# Fitting a minibinder to methyltransferase H

The surface this binder covers combines helices bearing leucine, phenylalanine and methionine with neighbouring loops and a scattering of charges. It belongs to ribosomal RNA large subunit methyltransferase H from Ureaplasma parvum serovar 3.

Target sequence: MMIKIISVGKLKQKAFVDLINDYLKRINHYLKCQEIVVSDEPEPVQISNKSLEQIKSKEASKIFKNINQNDFVIALIIESNIISSETLAKKIQQWLNTFSHDICFIIGGSNGLHESIYERANYHLSMSKMTFAHGLAKVMLCEQIYRALSILNNGKYHK

Starting minibinder, 65 residues: SRRSRRMTSEELARRLREILERFWESGDREEFIEDFEEFVEEAEKSGAPKEVREYLEEQLEALRQ

Predicted structure:
Amino acid sequence: MMIKIISVGKLKQKAFVDLINDYLKRINHYLKCQEIVVSDEPEPVQISNKSLEQIKSKEASKIFKNINQNDFVIALIIESNIISSETLAKKIQQWLNTFSHDICFIIGGSNGLHESIYERANYHLSMSKMTFAHGLAKVMLCEQIYRALSILNNGKYHK
Amino acid sequence: SRRSRRMTSEELARRLREILERFWESGDREEFIEDFEEFVEEAEKSGAPKEVREYLEEQLEALRQ
Repeated sequence: MMIKIISVGKLKQKAFVDLINDYLKRINHYLKCQEIVVSDEPEPVQISNKSLEQIKSKEASKIFKNINQNDFVIALIIESNIISSETLAKKIQQWLNTFSHDICFIIGGSNGLHESIYERANYHLSMSKMTFAHGLAKVMLCEQIYRALSILNNGKYHK
Repeated sequence: SRRSRRMTSEELARRLREILERFWESGDREEFIEDFEEFVEEAEKSGAPKEVREYLEEQLEALRQ
């Protein structure tokens, strides 16, 4: 059993990449965790609801190739039912104890996630009421996963 | 030393970590946005590459929505 963090689009900014890799290293001291980056789709010349849906659908297809049928899937959302770091820790513990398959956190690209990802997801996670661009969203998710694992293992990081 | 120093990517990562950790301690949205604004200004004044500055501005713009 492991945690998979699946994201759309490669981050280019070294500071964000380095910070994410540091959190991933810390997570791996507690539980096996793999980052999987799927390629984003090129932005269309004309942006429309139809072209955005097609982009998200293609990105979703790439995401689904990394998800097994019995994996527990968590889609990151912007919004309303924020949970505390301690509540996230309890949920992660429950998921690890209940399922024999991987836990997949899904982060969309700059255009968001296709509806099929939200339909597949077993849980929709909101970390904050603020809107985060992809870079901050990914850094924040990695930090929150590390924080949750630290809580579960009586680490002093949270406080 | 009197030398002006550019912010390295390591320094940027360290300051971003500090801002995030402070945010999770306080939960204060306005404080986080102000901290991030100061971070973006510091990167600009220290001569961070244009690509870095534009990326940080993009992140900040999303926070203000």

All structures and binding outcomes here are computed, and none is backed by experiment. A script makes each mutant from the running best. Target residues are always identified as such; the rest belong to the binder.

## Helices 1 and 3 against the target

Q: I need a binder at least as good as the running best. Does p.Glu21Asn with p.Leu63Ala clear that bar?

A: No, it is predicted to fall far short. In helix 1, Glu21 hydrogen-bonds to target Tyr157; in helix 3, Leu63 rests against target Phe132 and Leu136. Shorter side chains may not reach these partners, but the mutant cannot be placed reliably, and neither mutation can be singled out.

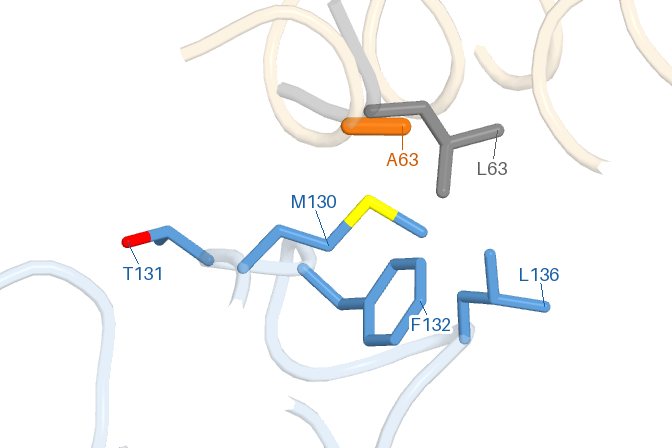
Close-up of p.Leu63Ala near target Phe132 and Leu136, with the old side chain gray, the new one orange and target residues blue. These views use one predicted model apiece and draw its polar contacts as dashes; a bond that most other predictions lack is treated as absent in the text.

Q: What happens to binding with p.Arg17Gln, p.Phe23Val and p.Trp24Asn?

A: Predicted binding gets much weaker. Arg17 forms a salt bridge with target Asp22, while Phe23 and Trp24 both cover target Met140. No convincing arrangement emerges for the mutant, plausibly because a charge pair and two large rings disappear together.

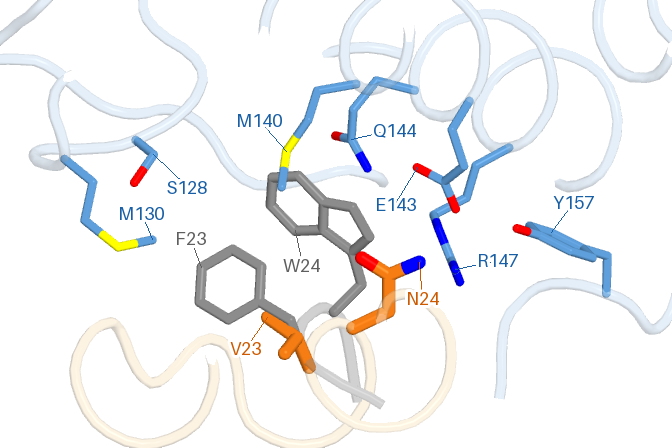
p.Trp24Asn and p.Phe23Val, overlaid on the earlier pose, near target Met130, Met140 and Glu143.

Q: Can p.Leu56Phe be regarded as beneficial for engaging the target?

A: No, it is predicted to be detrimental. Leu56, in helix 3, touches target Phe16. Phenylalanine keeps that contact and adds target Gln13, so the contacts alone do not explain the decline.

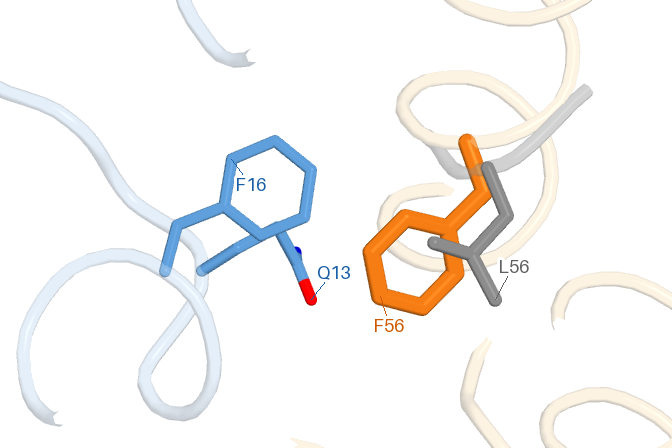
p.Leu56Phe beside target Gln13 and Phe16.

Q: Do p.Leu20Ile, p.Glu21Tyr and p.Arg29Ile improve complementarity?

A: No, modelled binding worsens sharply. Leu20 sits against target Val139 and Met140, Glu21 bonds to target Tyr157, and Arg29, in helix 2, leans on target Met130. Altered branching or lost charges could be responsible, but the mutant's placement is too uncertain to tell.

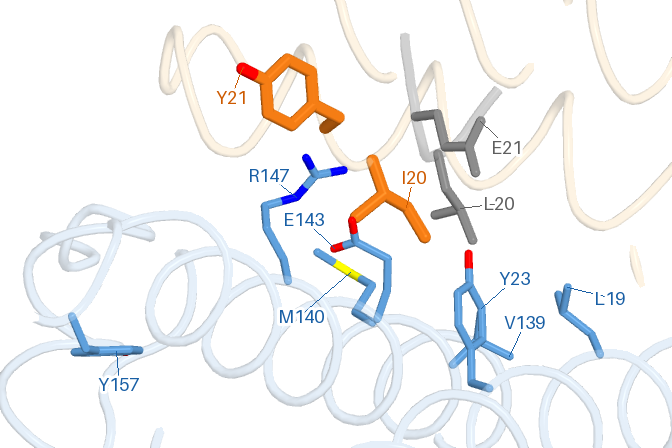
p.Leu20Ile and p.Glu21Tyr near target Val139, Met140 and Tyr157.

Q: Should p.Glu21Met with p.Arg29Ile bind worse than the running best?

A: Yes, the prediction is far worse, with no dependable binding arrangement. Methionine cannot reproduce glutamate's hydrogen bonding to target Tyr157, and isoleucine replaces a long, charged side chain beside target Met130. One or both positions may need charge.

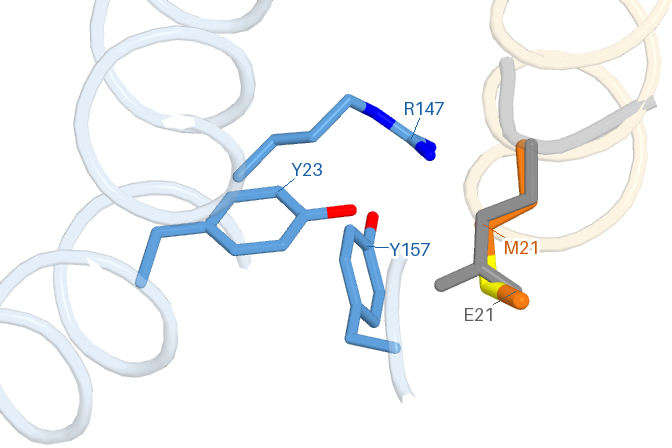
p.Glu21Met, overlaid on the earlier pose, near target Tyr23, Arg147 and Tyr157.

Q: Does a mutant with p.Arg17Gln, p.Leu20Asn and p.Leu63Phe at least match the running best?

A: No, computed binding falls far short, and its position on the target is unresolved. It gives up the charge that pairs with target Asp22, makes a hydrophobic contact residue polar at 20, and adds bulk at 63. Any of these could hurt.

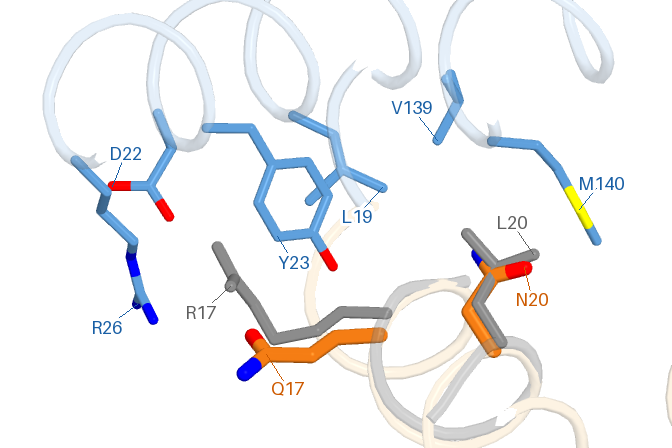
p.Arg17Gln and p.Leu20Asn, overlaid on the earlier pose, near target Asp22, Val139 and Met140.

## The start of helix 1 and the target's Met130 loop

Q: What happens if we go with p.Glu10Arg?

A: Predicted binding improves, and this becomes the running best. Neither side chain makes a lasting contact with the target, so contacts offer no explanation. The charge reversal might act through overall electrostatics or the binder's own helix.

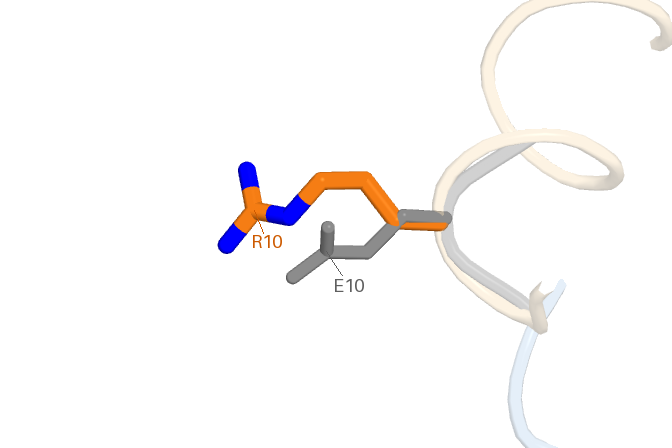
p.Glu10Arg, with no target residue close enough to draw.

Q: Is p.Ala62Leu beneficial for engaging the target?

A: No, it is predicted to be strongly detrimental. Both side chains touch target Thr131 and Ala133 from the end of helix 3. Helix 1 gains contacts, but Gln59 and Leu63 lose interactions with target Leu136, and Phe32 leaves target Met140. The added bulk may shift how the binder sits.

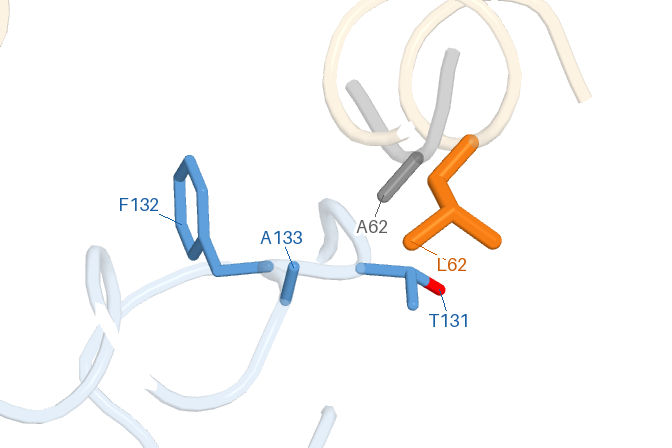
p.Ala62Leu beside target Thr131, Phe132 and Ala133.

Q: Do p.Ser9Asp and p.Arg29Asp improve complementarity?

A: Yes, modelled binding improves, and both carry forward. Asp9 stays against target Lys14, although serine's hydrogen bond to the backbone of target Ala15 goes. Asp29 still touches target Met130, which Leu63 now reaches too, and Trp24 gains target Arg147. Negative charge may suit the neighbourhoods of target Lys14 and Lys129, but the credit cannot be divided.

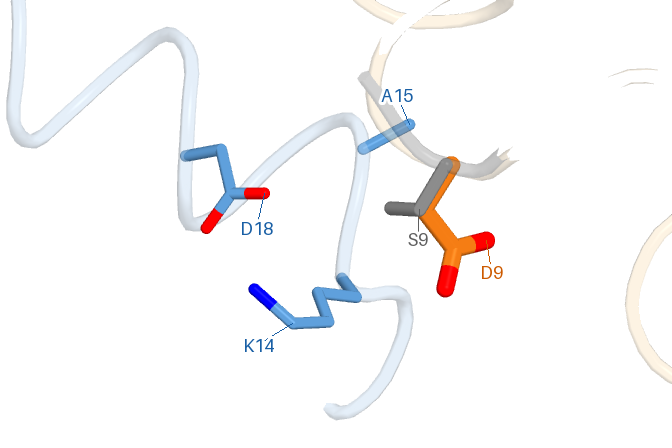
p.Ser9Asp near target Lys14, Ala15 and Asp18.

Q: Should p.Ala62Lys bind worse than the running best?

A: Yes, it is expected to bind far worse. Lysine retains the contacts with target Thr131 and Ala133, but Phe32 again leaves target Met140, and Gln59 loses its bond to the backbone of target Leu136. Since leucine also fares badly, size is the likely problem.

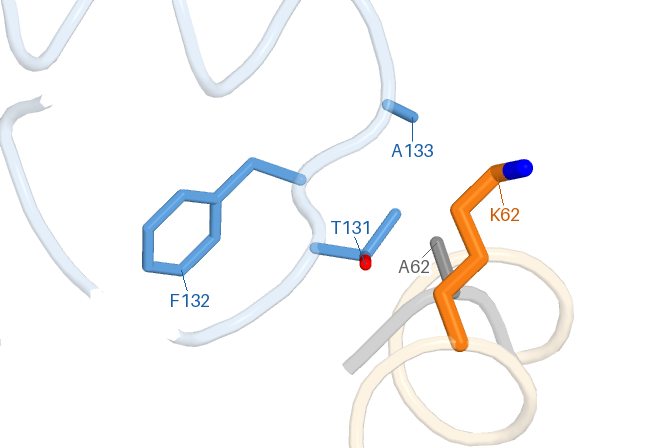
p.Ala62Lys beside target Thr131, Phe132 and Ala133.

## Around target Met140 and its neighbouring loops

Q: Does combining p.Trp24Phe, p.Glu25Asp and p.Val52Leu clear the bar set by the running best?

A: Yes, it is predicted to surpass it, and all three are kept. Phe24 loses tryptophan's hydrogen bond to target Glu143 but still covers target Met140, Gln144 and Arg147. Whereas Glu25 only grazes target Lys159, Asp25 rests against it and forms a salt bridge with target Arg147. Leu52 firms up a marginal contact with target Gln13. Any of the three could drive the gain.

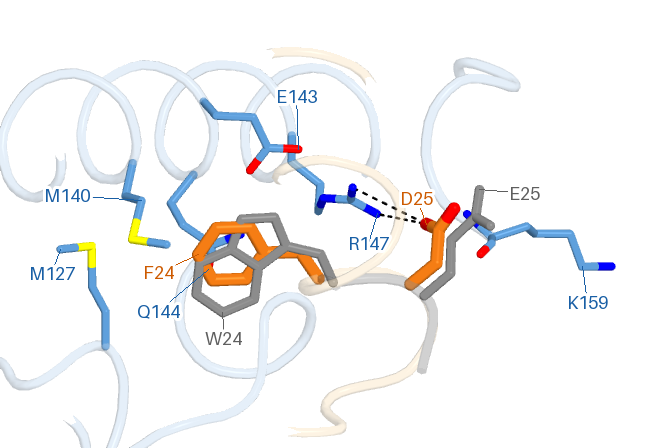
p.Trp24Phe and p.Glu25Asp near target Met140, Arg147 and Lys159.

Q: What happens to binding with p.Ala13Phe, p.Phe24Asp and p.Leu63Ile?

A: Computed binding gets much weaker, leaving no trustworthy placement. A ring at 13 may crowd target Ala15, aspartate at 24 would put negative charge beside target Met140 and Glu143, and isoleucine reshapes a side chain that meets target Phe132. Their effects cannot be separated.

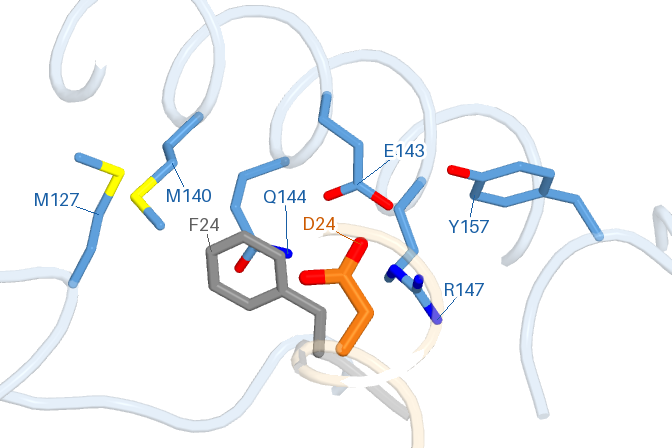
p.Phe24Asp, overlaid on the earlier pose, near target Met140, Glu143 and Arg147.

Q: Can p.Asp29Met be regarded as beneficial?

A: No, it is highly detrimental in the prediction. Methionine still touches target Met130, but Phe23 no longer does, and Glu21 loses hydrogen bonds to target Tyr23 and Arg147. As the isoleucine mutants also hint, position 29 seems to prefer a charged side chain to a greasy one.

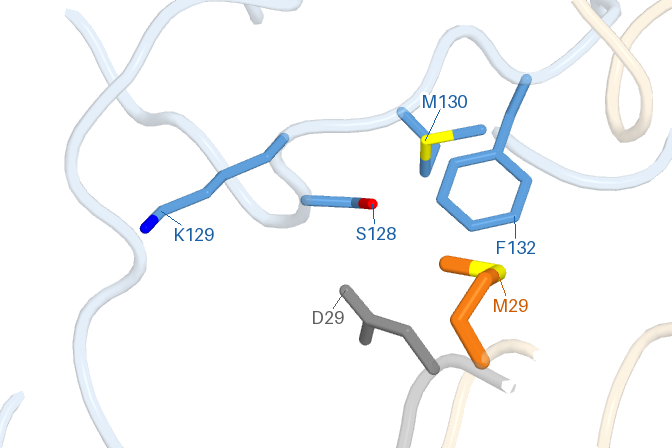
p.Asp29Met near target Lys129, Met130 and Phe132.

## Along helix 3

Q: Does p.Tyr55Ala improve complementarity?

A: Yes, predicted binding improves, making this the running best. Alanine keeps the contacts with target Gln13 and Phe16 but gives up a hydrogen bond to the backbone of target Gly135. Leu16 and Leu20 now reach target Leu136, and Asp29 forms a salt bridge with target Lys129, so removing the ring may let the binder settle better. Gln59's bond to target Leu136 disappears here too, suggesting that its loss alone does not explain the results at 62.

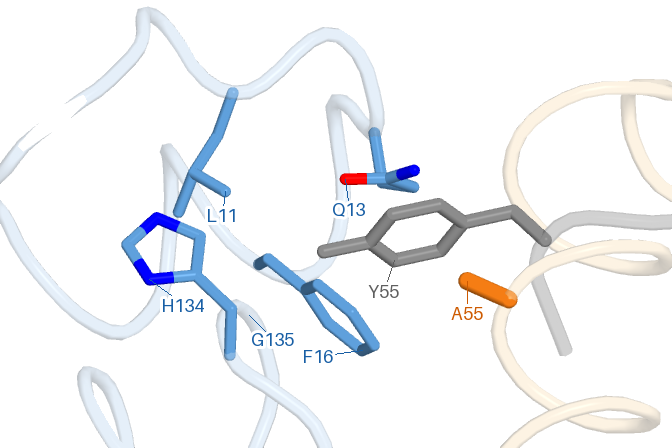
p.Tyr55Ala near target Gln13, Phe16 and Gly135.

Q: Should p.Gln59Ala bind worse than the running best?

A: No, it is expected to bind about as well, and Gln59 stays. Alanine gives up hydrogen bonds to the backbone of target Thr131 and Ala133 but still touches target Leu136. Leu63 takes over contact with target Phe132, which may compensate.

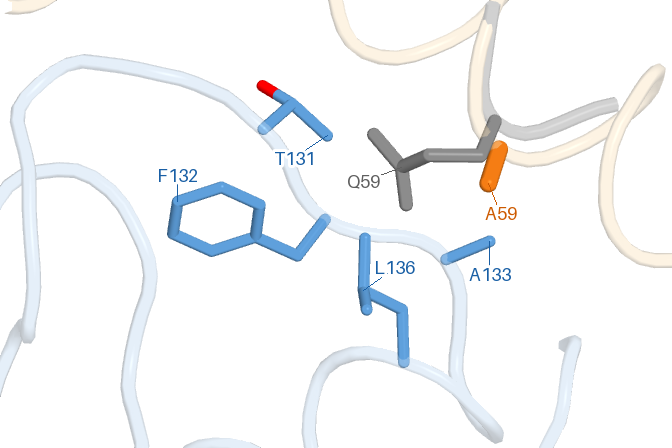
p.Gln59Ala near target Thr131, Phe132, Ala133 and Leu136.

Q: Is p.Arg53Leu at least as good as the running best?

A: Yes, it matches it in predicted binding, though it is not adopted. Neither arginine nor leucine consistently touches the target, which fits a neutral result.

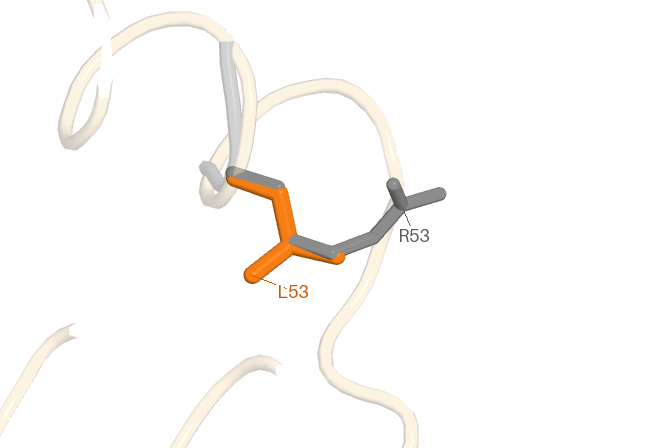
p.Arg53Leu, with no target residue close enough to draw.

Q: What happens if we go with p.Glu51Asp?

A: Modelled binding is roughly unchanged, so Glu51 remains. The shorter acid trades contact with target Lys12 for target Gln13. Its backbone hydrogen bond to target Gln13 survives, as does its charge, perhaps explaining the tolerance.

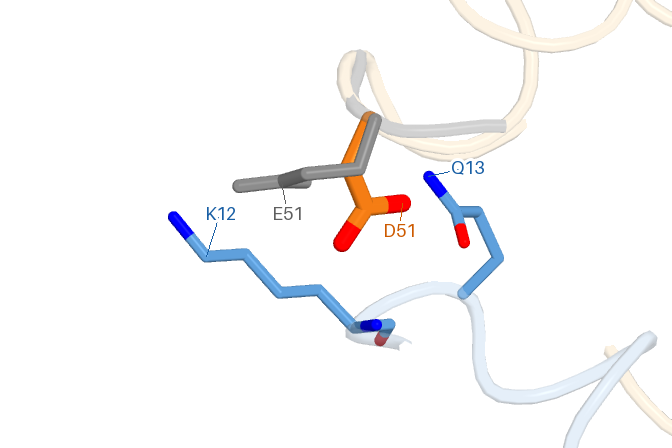
p.Glu51Asp beside target Lys12 and Gln13.

## The whole interface

The best design carries p.Ser9Asp, p.Glu10Arg, p.Trp24Phe, p.Glu25Asp, p.Arg29Asp, p.Val52Leu and p.Tyr55Ala. It is predicted to bind far better than the start, with a confidently modelled interface.

Final sequence: SRRSRRMTDRELARRLREILERFFDSGDDEEFIEDFEEFVEEAEKSGAPKELREALEEQLEALRQ

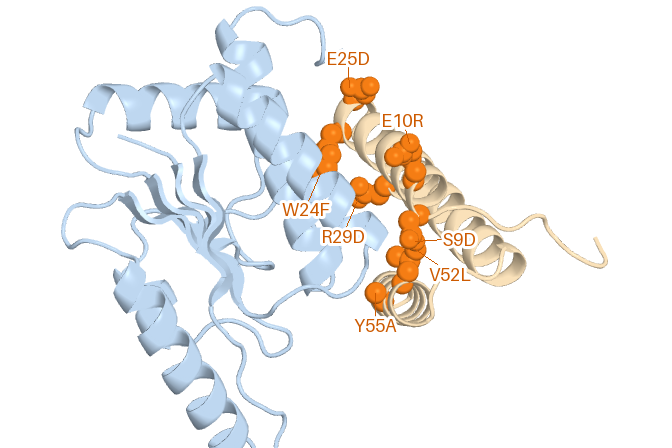
The final complex, with the target pale blue, the binder pale orange and side chains that differ from the start as orange spheres.

The predictions favor a hydrophobic centre: Leu16, Leu20, Phe23, Phe24 and Phe32 over the patch formed by target Phe16, Met130, Leu136 and Met140. Around it they favor charged partners, with Arg17 facing target Asp22, Glu21 bonding to target Tyr23 and Tyr157, Asp25 pairing with target Arg147, and Asp29 with target Lys129. Much of this rests on modelled contacts and grouped mutations. Arg10 helps on its own, without a steady contact.

On helix 3, they favor alanine at 55 and 62 and leucine over phenylalanine at 56, while tolerating the changes tried at 51, 53 and 59. They argue against bulk at 62 and hydrophobic residues at 29 and, less certainly, against replacing Glu21 or making positions 20 and 24 polar.